Editing a minibinder against a Paenibacillus thioredoxin family protein

The target was a thioredoxin family protein from Paenibacillus, or possibly one domain of it: MLTIRELDEQELLQKLENPGTPLAILAVSPFCGTCQVALRMLDIAGHLLPEEVELIRADVNRMPAFVQSLRISSVPALLAVRQDRSVAEPVLYAVQSVEHILDYIRRGTAT

The starting design was a minibinder of 68 residues: SERRRYLRQIRRFERKLARYHARGLVSAEENDFFWDALRFGRRLTGAEEPIFLRRLSRKRDAIARAAQ

Folding the sequences together gives this model.
């Protein structure tokens, strides 16, 4: 299911402040070619993730507080967030393949 | 034989996708997505193969239905 949702910063911060479904968040920029490849790979990976895992794209140009709090240094950047909003895995910058994305998200969203 | 059946199902998926695309029921971008997804799908082995292809088929068919 093609379900990468784009949220504004307030919506994303609200989701991060409250327990809920596990999240996979891809930080992107609009004119980033490697980001478009990463979004495609995340979408494909989503077809093997549990349906409750929510896939989100986050435009770093519109999300200064999110970028600053997570110290995101480049795009694309992938973050996995658990139901309790803990983050056990470091941010993934080398978004190299669908397989890498799956392994990362499965580890990072495991309960 | 499960592997052979899976690869046959992928080929059937590809033929149906080609027909939808020729009829204008999936866009060029959607077609490119499905081909990339099938490239990944051909690398799968084991129990995840049927799950992946089933979910991908639902997406393909839903897109085509919405275009009609």
């Amino acid at each position: 299911m093609l379900t990468i949702r784009e949220l504004d910063e307030q919506e994303l911060l609200q989701k991060l402040e409250n327990p809920g479904t596990p999240l996979a968040i891809l930080a992107v920029s609009p004119f980033c070619g490697t980001c478009q490849v990463a979004l495609r790979m995340l979408d494909i990976a989503g077809h093997l993730l549990p349906e409750e895992v929510e896939l989100i794209r986050a435009d770093v140009n519109r999300m200064p507080a999110f970028v600053q709090s997570l110290r995101i240094s480049s795009v694309p950047a992938l973050l996995a967030v658990r139901q309790d909003r803990s983050v056990a895995e470091p941010v993934l910058y080398a978004v190299q393949s669908v397989e890498h994305i799956l392994d990362y998200i499965r580890r990072g969203t495991a309960t | 034989s499960e592997r052979r059946r899976y690869l046959r199902q992928i080929r059937r998926f590809e033929r149906k996708l080609a027909r939808y695309h020729a009829r204008g029921l999936v866009s060029a971008e959607e077609n490119d997505f499905f081909w990339d997804a099938l490239r990944f799908g051909r690398r799968l082995t084991g129990a995840e193969e049927p799950i992946f292809l089933r979910r991908l088929s639902r997406k393909r068919d839903a897109i085509a239905r919405a275009a009609q």

The site was a mostly helical surface of the target, combining hydrophobic Ile44, Leu48 and Val98 with His47 and the charged residues Arg40, Asp43, Glu99 and Arg106. The binder met it with its second and third helices and the loop between them.

Each round made one edit to the baseline, meaning the best design so far. All structures and binding changes came from a computational model, and none was measured.

In round 1, predicted affinity after Glu48Asp stood about level with that of the baseline. On the binder's third helix, the glutamate had rested against target Leu48 and formed a salt bridge with target Arg106. Aspartate, shorter by one carbon but equally charged, kept both interactions, and binder Ile51 gained contact with target Leu48. Either acid apparently reached well enough, and the baseline kept its glutamate.

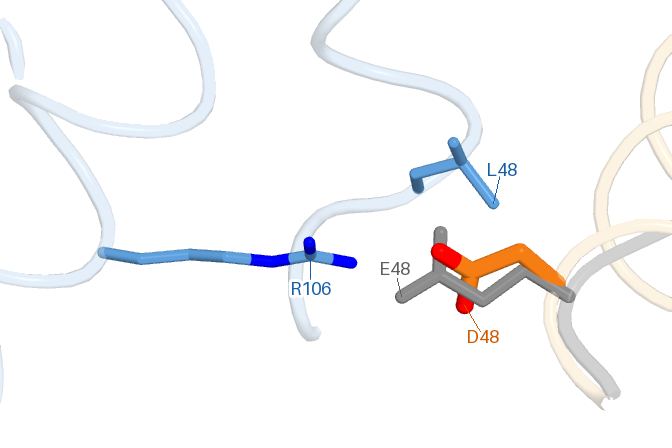
Glu48Asp is shown with target Leu48 and Arg106, with the old side chain in gray, the new one in orange and target residues in blue. Throughout, dashed lines are the polar contacts of just the one model drawn; the text goes by what most predictions agree on, which may be fewer bonds.

In round 2, Phe52Met greatly weakened modelled binding. The phenylalanine, also on the third helix, had lain against target Ile44, His47 and Leu48, whereas the variant could not be placed reliably on the target. Methionine is hydrophobic too, so the loss suggested that its slender, flexible chain was the wrong shape for this patch.

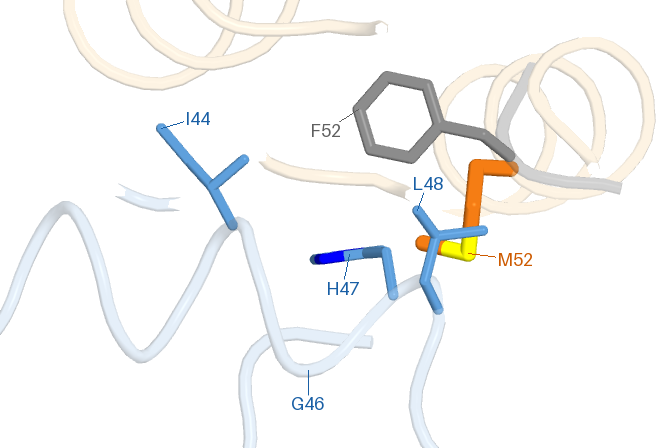
Phe52Met is laid onto the earlier design's pose beside target Ile44, Gly46, His47 and Leu48.

For predicted binding, Ala47Arg in round 3 was very harmful. Neither residue made a lasting contact with the target from this position in the binder's loop, so the contacts did not explain the loss. A long, charged side chain may have disturbed the turn between the two binding helices.

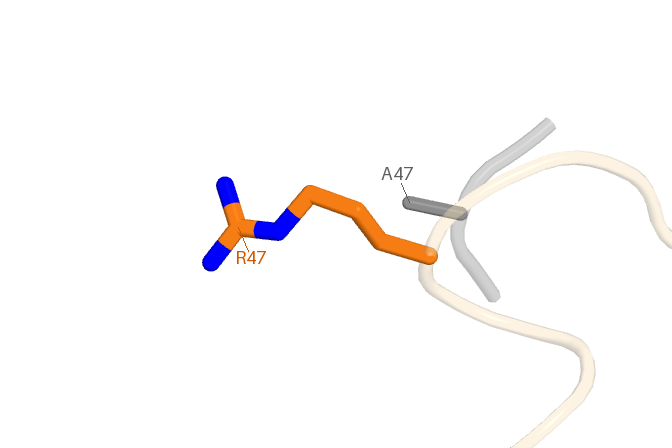
Ala47Arg is shown with no target residue near enough to draw.

In round 4, the computed effect of Asp32Thr was to weaken binding sharply. The aspartate, on the second helix, had only grazed target Arg40, and threonine held no consistent contact. Elsewhere, binder Ala37 lost its contact with target Ile44, while binder Arg58 gained a salt bridge to target Glu51. Removing a negative charge near an arginine may have mattered, as may threonine's poorer fit in a helix.

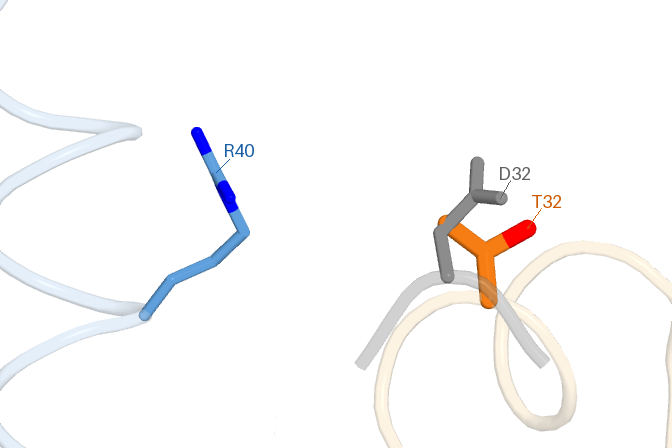
Asp32Thr is shown with target Arg40.

As a variant of the baseline, Arg43Glu in round 5 was predicted to be a much weaker binder. The arginine had reached from the second helix to form a salt bridge with target Glu99. After the edit, no dependable bound arrangement emerged, plausibly because an attractive pair had become two acids facing each other.

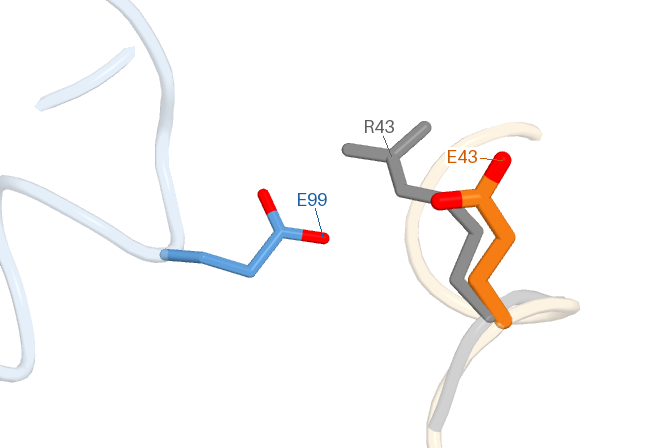
Arg43Glu is overlaid on the earlier design's pose with target Glu99.

In round 6, expected affinity after Ala37Trp fell far below that of the baseline. Alanine's methyl group, on the second helix, had sat against target Ile44, and with tryptophan the binder's placement became uncertain. The likeliest reading was that the two proteins approached too closely here to admit a large double ring.

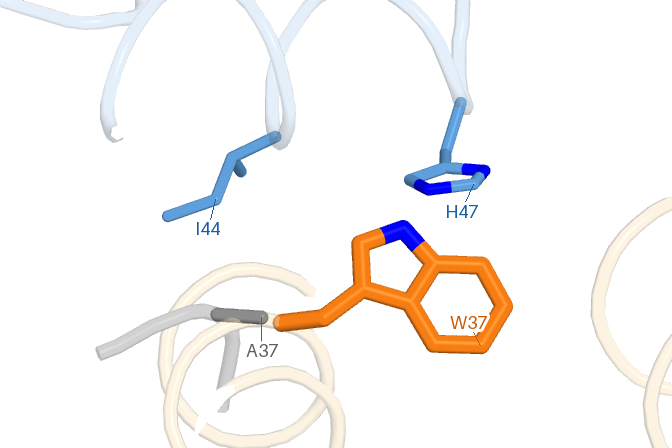
Ala37Trp is shown with target Ile44 and His47.

In round 7, Asp36Gln severely weakened predicted binding. This second-helix aspartate had both leaned on target Arg40 and formed a salt bridge with it, while the variant yielded no trustworthy complex. Glutamine can form hydrogen bonds but is neutral, which suggested that the negative charge mattered, although the added length could also have hurt.

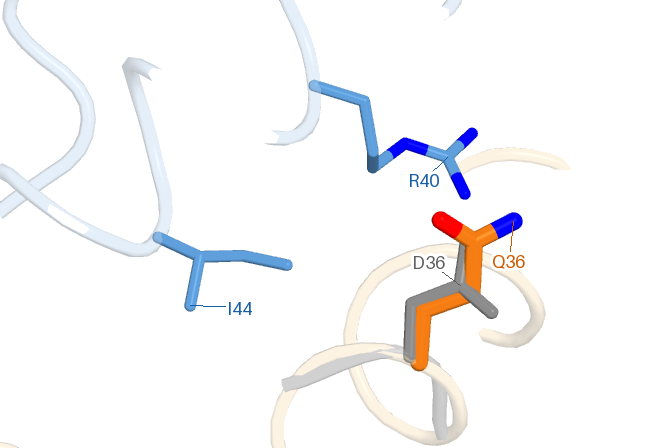
Asp36Gln is placed on the earlier design's pose near target Arg40 and Ile44.

For modelled binding, Arg55Glu in round 8 was highly damaging. From the third helix, arginine had lain along target His47 and made hydrogen bonds to the backbone of target His47 and Leu49. The variant had no well-defined position on the target. Glutamate is shorter and cannot donate hydrogen bonds to backbone carbonyls, so it probably could not replace that attachment. The starting design remained the baseline.

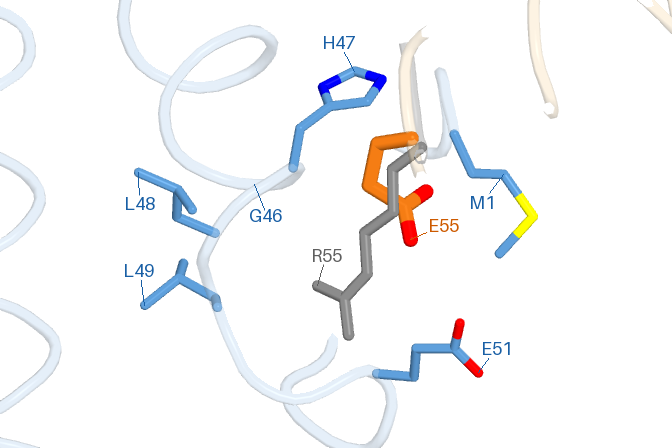
Arg55Glu is laid onto the earlier design's pose among target residues including His47, Leu49 and Glu51.

What Arg39Ala did in round 9 was strengthen predicted binding. Neither side chain at this second-helix position engaged the target steadily, so direct contacts offered no explanation. Alanine favors helices, and removing a positive charge may have eased repulsion within this arginine-rich binder. The edit was carried forward into the new baseline.

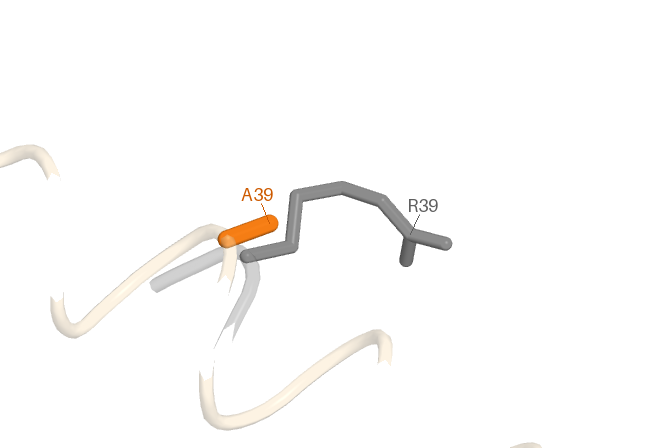
Arg39Ala is shown with no target residue close enough to appear.

In round 10, Glu48Arg made a far weaker binder in the model. Arginine still touched target Leu48 from the third helix, but the salt bridge to target Arg106 gave way to two positive charges close together. Taken with the tolerated aspartate, this suggested that charge mattered more here than the exact length of the acid.

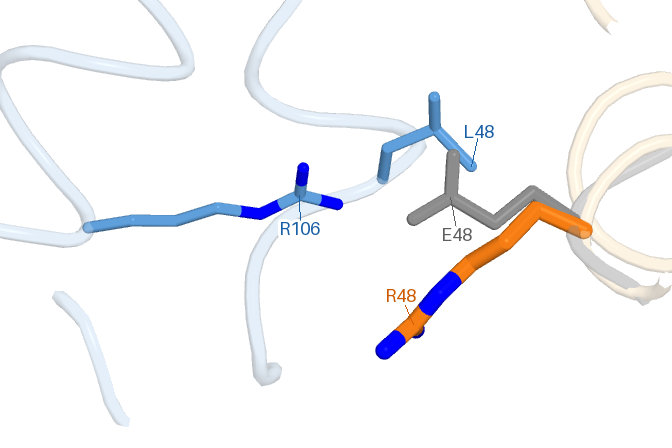
Glu48Arg is shown with target Leu48 and Arg106.

In round 11, computed affinity after Lys59Arg stood above that of the baseline. In that baseline, the third-helix lysine formed a salt bridge with target Asp43 and rested on target His47, and arginine kept both partners. Its flat guanidinium group may have paired better with the carboxylate or lain better against the histidine ring. The edit joined Arg39Ala in the baseline.

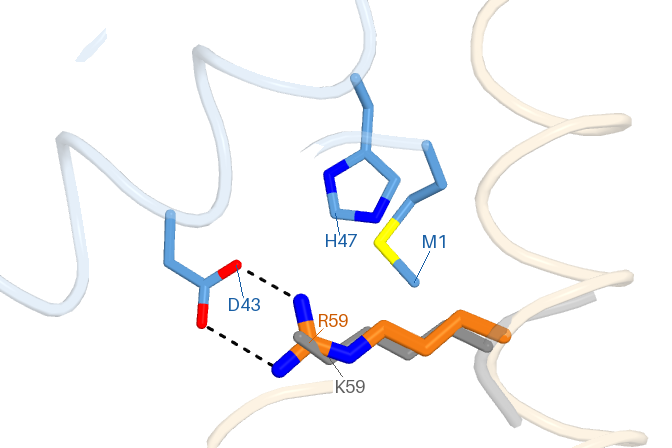
Lys59Arg is shown with target Met1, Asp43 and His47.

In round 12, Phe40Tyr was predicted to weaken binding greatly. This second-helix phenylalanine had nestled among target Ile44, Leu48, Val98, Glu99 and Leu102, but the variant could not be positioned with confidence. Tyrosine adds only a hydroxyl, which may have lacked either room or a good hydrogen-bond partner in these largely hydrophobic surroundings.

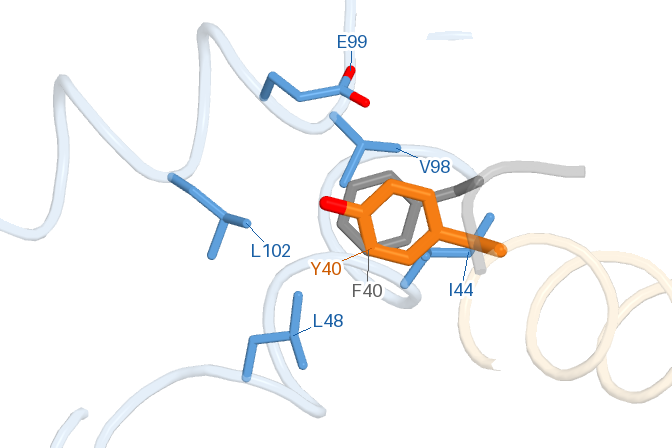
Phe40Tyr is shown with target Ile44, Leu48, Val98, Glu99 and Leu102.

For expected binding, Arg59Phe in round 13 was very costly. The third-helix arginine had paired with target Asp43 and touched target His47, and with phenylalanine the model found no convincing complex. Lysine and arginine both fared much better, so a positive charge opposite the target's aspartate seemed to be the common requirement.

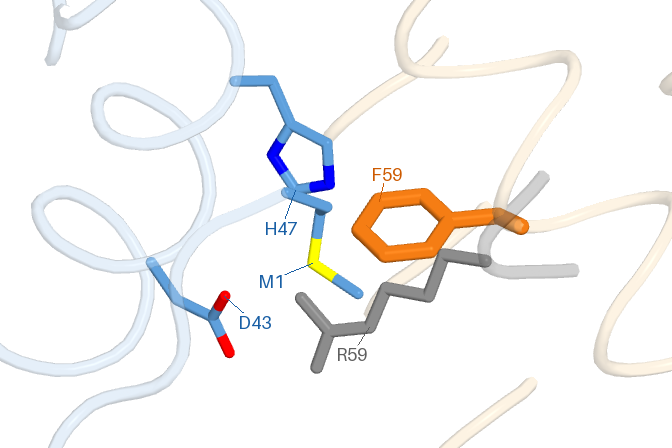
Arg59Phe is overlaid on the earlier design's pose with target Met1, Asp43 and His47.

In round 14, the effect of Leu56Asn was to weaken modelled binding substantially. Leucine had pressed against target His47 from the third helix, and the variant's binding geometry was unresolved. The smaller, polar asparagine probably covered that ring less well, and it is also a poorer helix former.

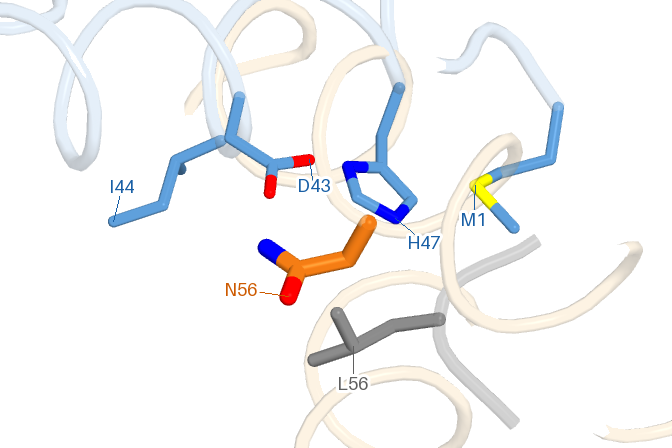
Leu56Asn is placed on the earlier design's pose beside target Met1, Asp43, Ile44 and His47.

As a variant of the baseline, Tyr6His in round 15 was predicted to bind about equally well. The position lay on the binder's first helix, where neither ring made a persistent contact with the target, consistent with the lack of a clear effect. The edit was not kept.

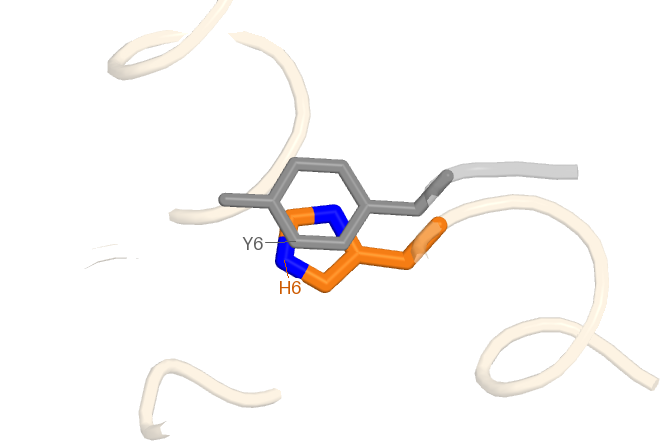
Tyr6His is shown with no target residue within drawing distance.

In round 16, predicted affinity after Phe52Leu stood roughly level with that of the baseline. Leucine preserved this third-helix position's contacts with target His47 and Leu48 but no longer reached target Ile44, and binder Arg55 lost its hydrogen bond to the backbone of target Leu49. An aromatic ring thus appeared dispensable. Branched leucine may have supplied a firmer hydrophobic shape than methionine had. The baseline kept phenylalanine.

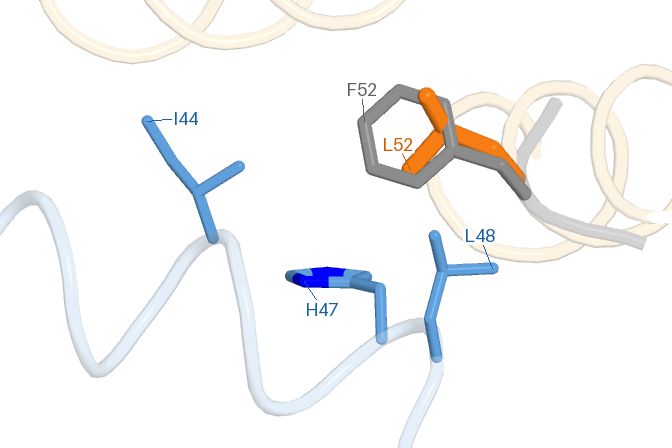
Phe52Leu is shown with target Ile44, His47 and Leu48.

The best design overall carried Arg39Ala and Lys59Arg, had a confidently modelled interface, and was predicted to bind better than the start: SERRRYLRQIRRFERKLARYHARGLVSAEENDFFWDALAFGRRLTGAEEPIFLRRLSRRRDAIARAAQ

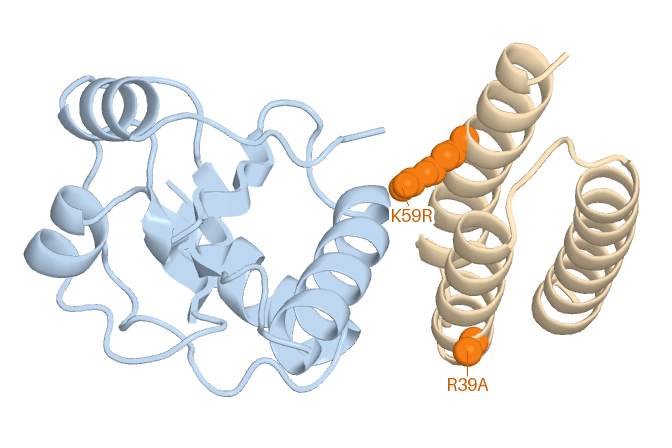
The whole final complex is shown with the target in pale blue, the binder in pale orange and the side chains that differ from the start as orange spheres.

At the center of the interface, the predictions favored closely fitted hydrophobic side chains against target Ile44, His47 and Leu48. On the binder, that meant phenylalanine at 40, a small alanine at 37, phenylalanine or leucine at 52, and leucine at 56. Binder Phe33, Leu44 and Ile51 also touched this surface but were never varied.

Around that center, the predictions favored complementary charges: binder Asp36 opposite target Arg40, binder Arg43 opposite target Glu99, either acid at binder position 48 opposite target Arg106, and arginine over lysine at binder position 59 opposite target Asp43. They also favored keeping binder Arg55, with its hydrogen bonds to the target backbone.

The changes to avoid, by these predictions, were reversing or removing those charges, adding polarity at binder positions 40 or 56, and placing a bulky ring at 37 or methionine at 52. Binder positions with little or no target contact mattered too: the model preferred aspartate to threonine at 32, and alanine to arginine at both 39 and 47.